How does a nanobody hold a patch of greasy side chains that sits among charged ones? On this SCP2 domain-containing protein from Bacillaceae, helices present phenylalanine, methionine and leucine beside a strand and loop, with lysines and aspartates nearby. A binder has to cover the nonpolar surface without stranding polar groups away from water.

The target sequence: MTEIGEIFQRIGGKLKADPSLTKGLAAVYQFQFHDDGSVFQLILNGENSRIEKKEAESPQCTLVMTKEDFIRMTEGNLNGTKAFMSGRLKIKGDMGLALKLQDLFASFRKAANG

The starting nanobody: QLQLVESGGGLVQAGGSLRLSCTASGFTDFMGWFRQGPGKEREFVASIFRNLNRIYYADSVKGRFTISRDNAKNTLYLQMNSLKSEDTAVYYCAAPRKDSSDSGIYHIYWGKGTRVTVSS

The two are predicted to dock like this:
């Protein structure tokens, strides 16, 4: 069982329950995990926001990282800027979207539903 | 290879102001200021995207610091007002730039830093 899959499933559930968690942001985030080469997308599009276990849409922001660092990021336990500057986190595409990601995950943590 | 050169650091009394500059040797989509205080880890201060409509500040400097850039001069600015002793740090300019044409992965370029000391 992958803890990553459970985390993405919970995020997907929260987005279905409350599309306003995106705060009007429309974007395609892609996560590529070093550990096993797996790929997930967080697609933000209001009520049509969803999770995909593949490259379903052309990503605007791709984060390349370990699964452990992703878990820490979703828990608020990873300084994303420090991880990026040290080379632990690599970014492709729109850097502004990468900077918003910590606030986005904070919103997901505060949401009462799933 | 992108080069970044900071200037404008110095000694200033608490409550005072300084303006930092950083000149980049080439095109950047995004530029930012980071700082490292004594005995502390390097931390984010502010960032600005080339189209000027995406500006972000750390909570600790919001309302006191203003970031701006002049794209024609490849120059980044940080106006620091209402300075506090906790603002004492070496301030670094940073810019990610895609050097690899096919990979699209950003590499981070750093300036050497400029020291700001805020005395009480």
């Amino acid at each position: 069982m992958t803890e990553i899959g459970e985390i993405f499933q919970r995020i997907g559930g929260k987005l279905k329950a409350d599309p306003s968690l995106t705060k009007g942001l429309a974007a395609v985030y892609q996560f590529q995990f070093h550990d096993d080469g797996s790929v997930f997308q967080l697609i933000l599009n209001g009520e049509n926001s969803r999770i995909e276990k593949k490259e379903a849409e052309s990503p605007q922001c791709t984060l390349v990282m370990t699964k452990e660092d992703f878990i820490r990021m979703t828990e608020g336990n990873l300084n994303g800027t420090k991880a990026f500057m040290s080379g632990r986190l690599k970014i492709k595409g729109d850097m502004g979207l990468a900077l918003k990601l910590q606030d986005l995950f904070a919103s997901f943590r505060k949401a009462a539903n799933g | 290879q992108l080069q970044l050169v900071e200037s404008g650091g110095g000694l200033v009394q608490a409550g005072g102001s300084l303006r930092l500059s950083c000149t980049a040797s080439g095109f950047t989509d995004f530029m930012g200021w980071f700082r490292q205080g004594p005995g502390k880890e390097r931390e984010f201060v502010a960032s600005i995207f080339r189209n000027l409509n995406r500006i972000y500040y750390a909570d600790s400097v919001k309302g006191r610091f203003t970031i701006s850039r002049d794209n024609a001069k490849n120059t980044l600015y940080l106006q620091m007002n209402s300075l506090k002793s906790e603002d004492t740090a070496v301030y670094y300019c940073a810019a990610p730039r895609k050097d690899s044409s096919d990979s699209g992965i950003y590499h981070i370029y750093w300036g050497k830093g400029t020291r700001v000391t805020v005395s009480s």

Residues are numbered sequentially along each chain, with no antibody scheme. All structures and binding effects here are computed, and only experiments could confirm them. Each mutant is built from, and compared with, the best design so far, called the working design.

What does P96A, near the start of the binder's CDR3 loop, do?

The modelled interaction stays about the same, so proline remains. Pro96 rests against the target's Phe84 and Met95, whereas alanine finds no lasting partner. Binder Tyr106 also loses target Ile91, but binder Phe49 picks up Met95, which may compensate.

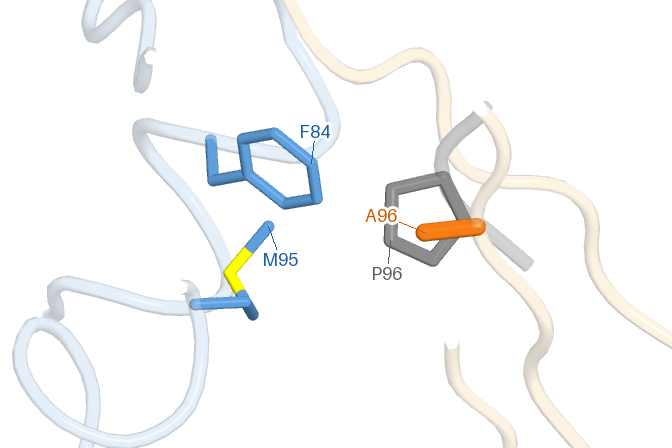
P96A beside target Phe84 and Met95, with the old side chain gray, the new one orange and target residues blue. Throughout, dashed lines are the polar contacts of just the one model drawn; a bond that most other predictions lack is treated as absent in the text.

How does G104I, further along CDR3, fare?

It is predicted to weaken binding. Gly104 grazes the target's Ile91, Lys92 and Gly93, and with isoleucine the binder cannot be placed reliably. A branched side chain may fit poorly so near the target's strand.

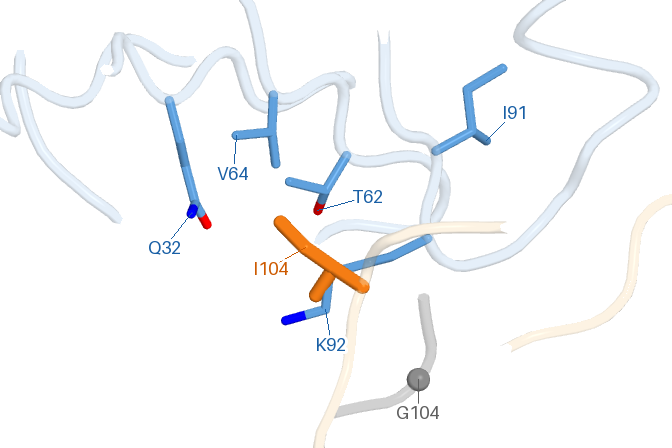
G104I laid onto the earlier pose, with target Gln32, Thr62, Val64, Ile91 and Lys92.

What follows from Y106E in the same loop?

The modelled interaction gets weaker. Tyr106 lies against target Phe84, Ile91, Gly93 and Met95 and hydrogen-bonds to the backbones of Ile91 and Gly93. The mutant's pose is uncertain, but a charged carboxylate is probably a poor substitute for a ring on this nonpolar surface.

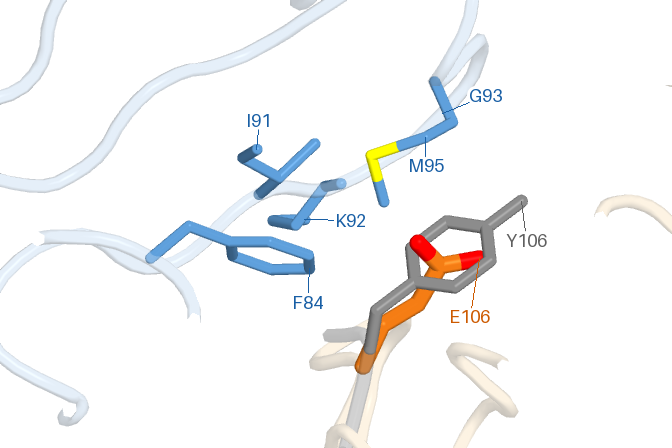
Y106E laid onto the earlier pose, with target Phe84, Ile91, Lys92, Gly93 and Met95.

What about G104V?

Predicted binding weakens. Glycine's light touch on the target's strand gives way to an unsettled pose. Valine is smaller than isoleucine but also branches next to the backbone, so it may present the same difficulty.

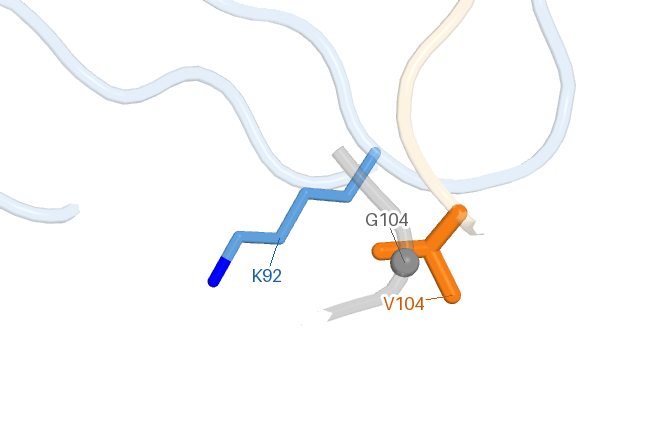
G104V beside target Lys92.

How does the neighbouring swap S103G turn out?

It is predicted to strengthen binding and enters the working design. Serine and glycine both only brush target Lys92. Elsewhere, binder Phe44 gains target Lys82, while binder Pro96 leaves target Met95. These contacts do not clearly explain the gain, though glycine may let the loop bend more comfortably.

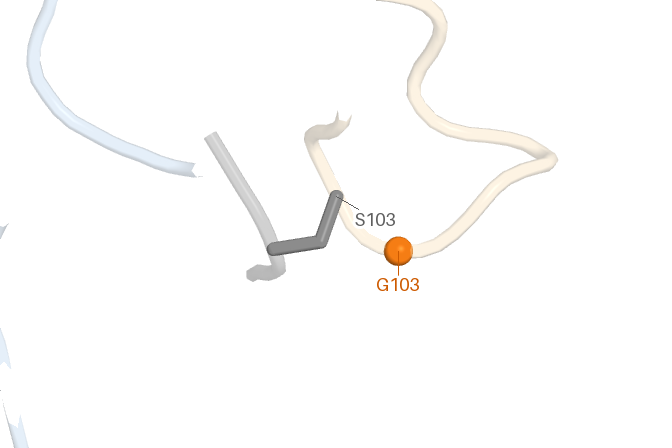
S103G, with the old binder laid onto the new pose and no target residue close enough to draw.

What happens when D29R, Y56W and G104A come together?

The modelled interaction gets weaker, and no dependable pose emerges. In the working design, Asp29 skims target Met95, Tyr56 skims target Thr81, and Gly104 now shares a backbone hydrogen bond with target Gly93. Every swap adds bulk, but none can be blamed individually.

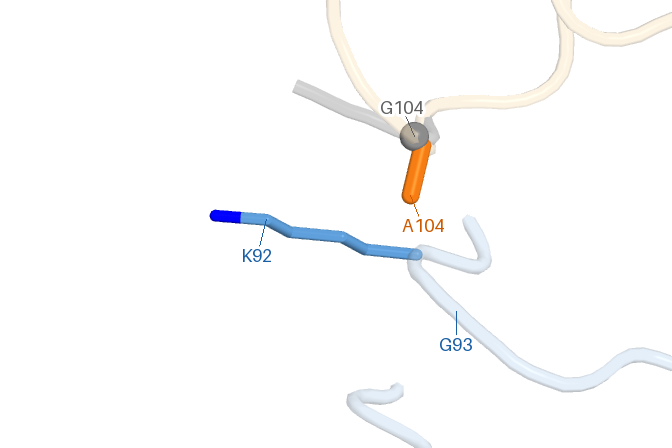
G104A beside target Lys92 and Gly93.

What is the effect of N51A, in CDR2?

Predicted binding is essentially unchanged, and the swap is not kept. Neither residue holds a steady contact. Binder Phe34 gains target Ser86 and binder Phe49 gains target Met95 and Gly96, but binder Lys98 loses its hydrogen bond to target Gly93, so the shifts may cancel.

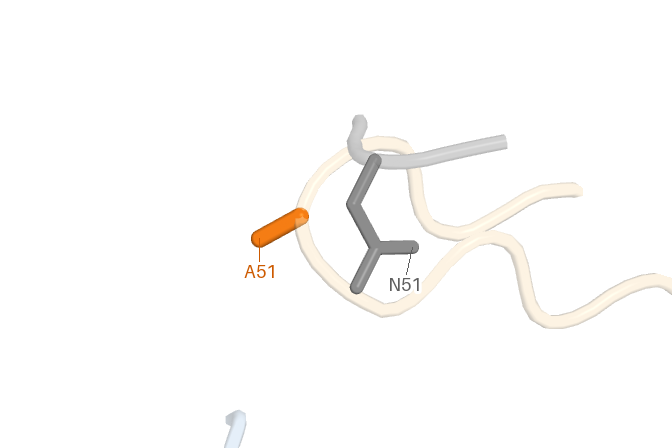
N51A, with the old binder laid onto the new pose and no target residue in drawing range.

How do S47D, G104R and Y106F do as a set?

The modelled interaction gets far weaker, leaving the binder's placement in doubt. Beforehand, Ser47 just reaches target Thr81, Gly104 bonds to target Gly93, and Tyr106 covers target Phe84, Ile91 and Met95. The new charges or the missing hydroxyl could each contribute.

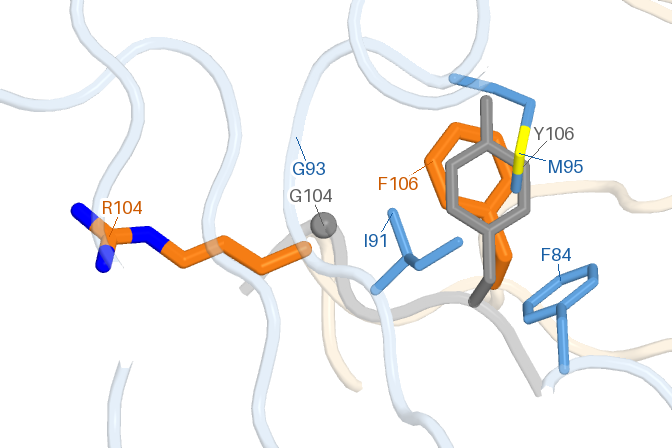
Y106F and G104R with target Phe84, Ile91, Gly93 and Met95.

What does G104Y do alone?

It is predicted to weaken binding, although tyrosine keeps glycine's backbone hydrogen bond to target Gly93. Binder Phe30 trades target Met85 for Leu99. The contacts give no clear cause, but the added ring gains no partner.

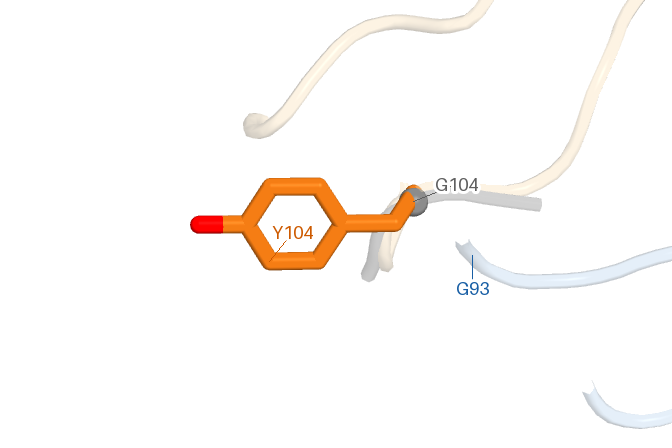
G104Y beside target Gly93.

What comes of F30Y, F49M and I108Y, one swap in each CDR?

Predicted binding falls sharply, with no trustworthy pose. In the working design, Phe30 and Ile108 both press on target Phe84 and Met85, Phe30 also meets target Met95, and Phe49 meets target Leu99. Larger, more polar side chains may disrupt this greasy cluster, though the effects cannot be separated.

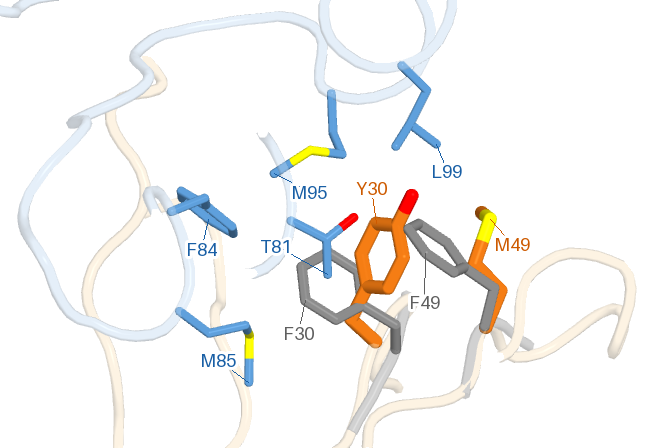
F30Y and F49M laid onto the earlier pose, with target Thr81, Phe84, Met85, Met95 and Leu99.

And F30A, in CDR1?

The modelled interaction gets stronger, and the swap is carried forward. The ring's contacts with target Phe84, Met85 and Met95 shrink to a faint touch on Met85, while binder Phe34 gains target Ser86. Perhaps the ring occupies room that the rest of the binder can use better.

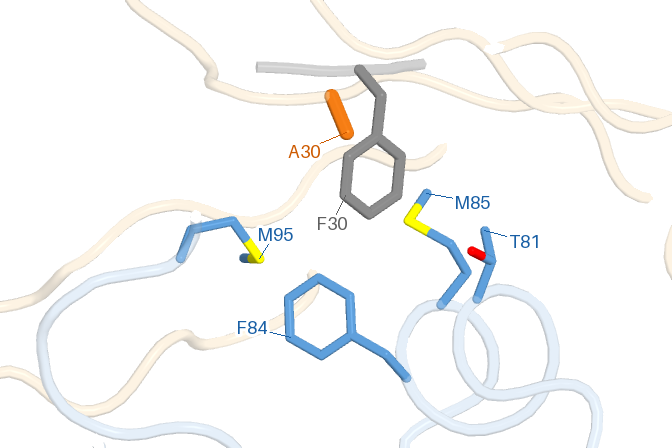
F30A with target Thr81, Phe84, Met85 and Met95.

What does N51A do in this background?

It is predicted to strengthen binding greatly and joins the working design. Where asparagine has no stable contact, alanine nestles against target Met95. Binder Phe49 gains target Phe84 and Met85, and binder Leu52 gains target Lys100, although binder Lys98 and Gly104 lose their hydrogen bonds to target Gly93. The same swap is neutral with Phe30 present, which suggests that removing that ring lets CDR2 settle onto the patch.

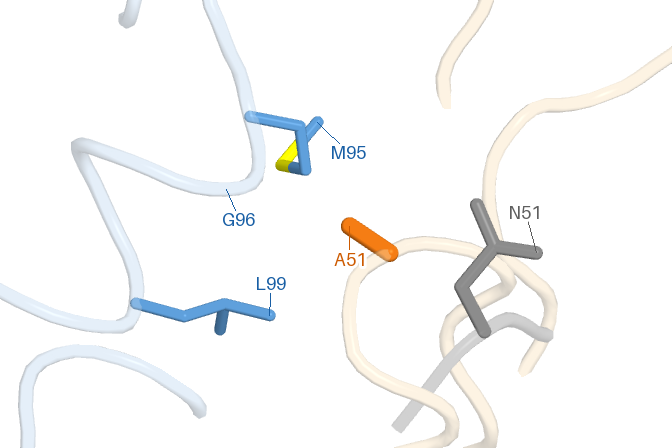
N51A with target Met95, Gly96 and Leu99.

How does the binder respond to P96A, S100Y and G104N, all in CDR3?

The modelled interaction gets stronger, and all three are kept. Ala96 retains target Phe84 but gives up Met85, and neither serine nor tyrosine at binder position 100 has a steady partner. Asn104 turns glycine's glancing contact into a backbone hydrogen bond with target Gly93. Binder Lys98 and Tyr106 also bond to Gly93, and binder Leu52 gains target Gly96. This network may explain the gain, but no single swap can claim it.

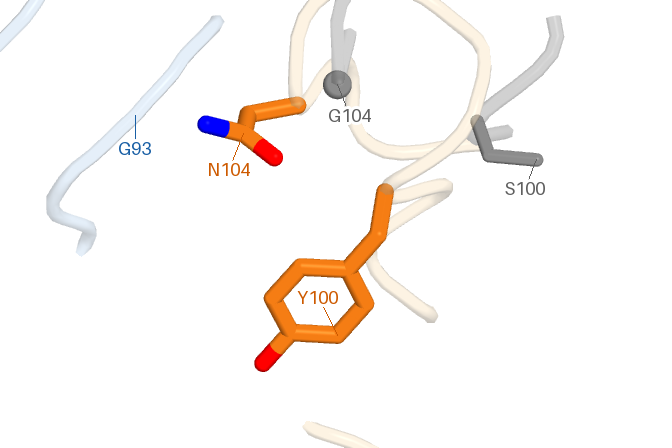
G104N and S100Y with target Gly93.

Where do F49Y, A51R and Y106P lead?

Predicted binding is far weaker, and the pose changes. Phe49 spans target Thr81, Phe84, Met85, Met95 and Leu99, whereas tyrosine only hydrogen-bonds to the Thr81 backbone. Arg51 loses alanine's hold on Met95. Pro106, which lacks a backbone NH, gives up tyrosine's bonds to target Ile91 and Gly93 and lies against target Gly80 and Thr81. Any of these losses could matter.

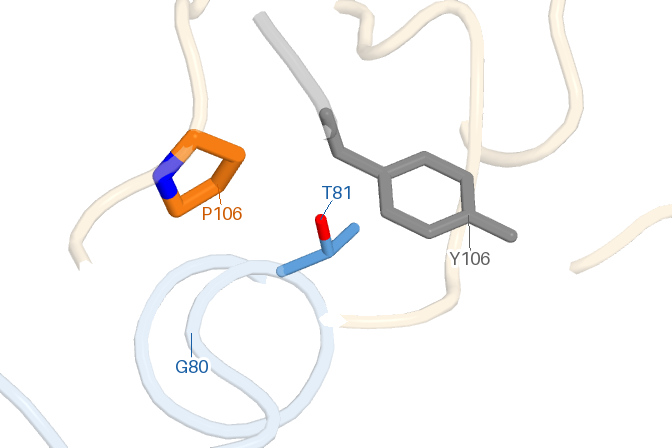
Y106P with target Gly80 and Thr81, the old binder laid onto the new pose.

What does S47T, just before CDR2, bring?

The modelled interaction holds level, so serine stays. Ser47 lightly touches target Thr81 and Met85. Threonine, with its extra methyl group, sits more snugly on Thr81, apparently to little effect.

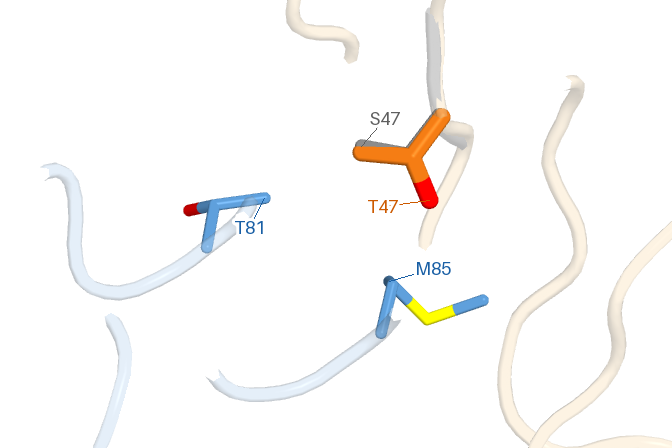
S47T with target Thr81 and Met85.

How does a mutant with F49P, R54N and Y106F compare?

The set is predicted to weaken binding greatly. Pro49 keeps only target Leu99 from the ring's broad footprint. Asn54 still meets Leu99 but loses arginine's salt bridge to target Asp103. Phe106 preserves tyrosine's packing and its backbone bond to target Ile91, but not the hydrogen bond to target Gly93. Binder Ala51 and Leu52 also shed contacts, which points toward CDR2 without isolating a cause.

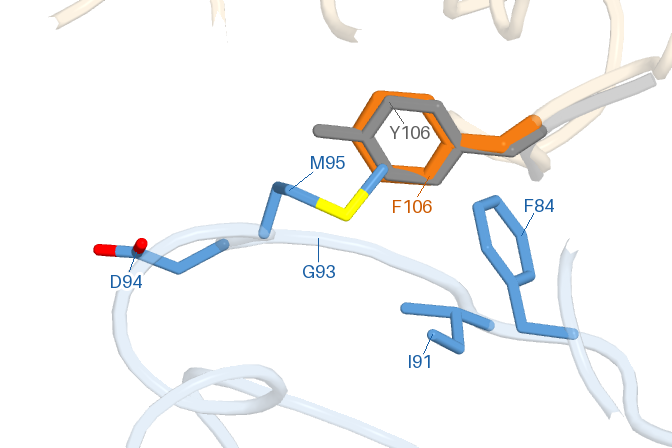
Y106F with target Phe84, Ile91, Gly93, Asp94 and Met95.

What about G103D, in the binder's CDR3?

Predicted binding hardly moves, and glycine stays. Gly103 only grazes target Lys92, while aspartate leans on it and forms a salt bridge. The cost of shedding water or losing glycine's flexibility may offset that attraction.

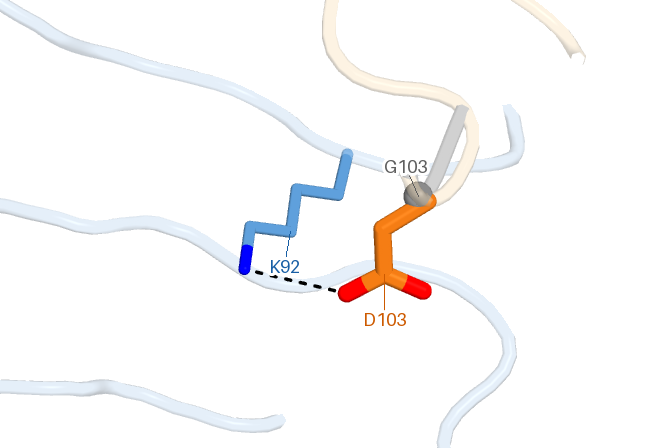
G103D beside target Lys92.

The best design overall carries F30A, N51A, P96A, S100Y, S103G and G104N. Its modelled interaction is far stronger than the starting nanobody's, and its interface is predicted with confidence.

Its sequence: QLQLVESGGGLVQAGGSLRLSCTASGFTDAMGWFRQGPGKEREFVASIFRALNRIYYADSVKGRFTISRDNAKNTLYLQMNSLKSEDTAVYYCAAARKDYSDGNIYHIYWGKGTRVTVSS

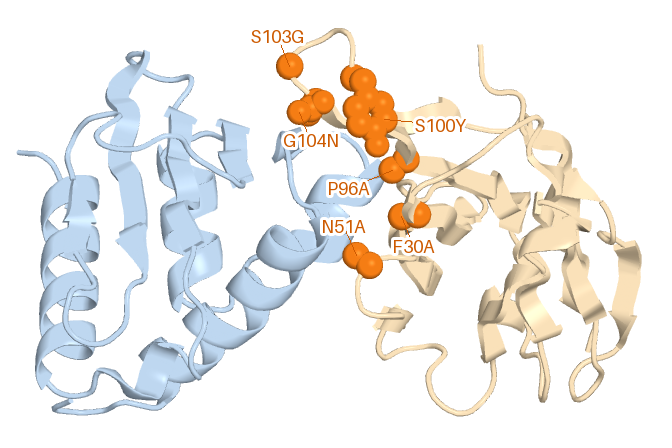
The final complex, with the target pale blue, the binder pale orange and side chains that differ from the start as orange spheres.

Against this target, the predictions favor nonpolar cover for Phe84, Met85, Met95 and Leu99. The binder supplies it through aromatic rings at 49 and 106, supported by Phe34, Leu52, Tyr56 and Ile108. Small side chains suit binder positions 30 and 51, where Ala51 helps only once Phe30 is gone. The polar anchors are binder Arg54, paired with target Asp103, and hydrogen bonds from binder Lys98, Asn104 and Tyr106 to the target backbone at Ile91 or Gly93. Glycine suits binder position 103, and aspartate there does about as well.

The predictions disfavor glutamate at binder position 106 and isoleucine, valine or tyrosine at 104, where glycine or asparagine is accommodated. Every mutant that replaces binder Phe49 also fares far worse, always alongside other swaps, so the cautious choice is to keep that ring and leave it room.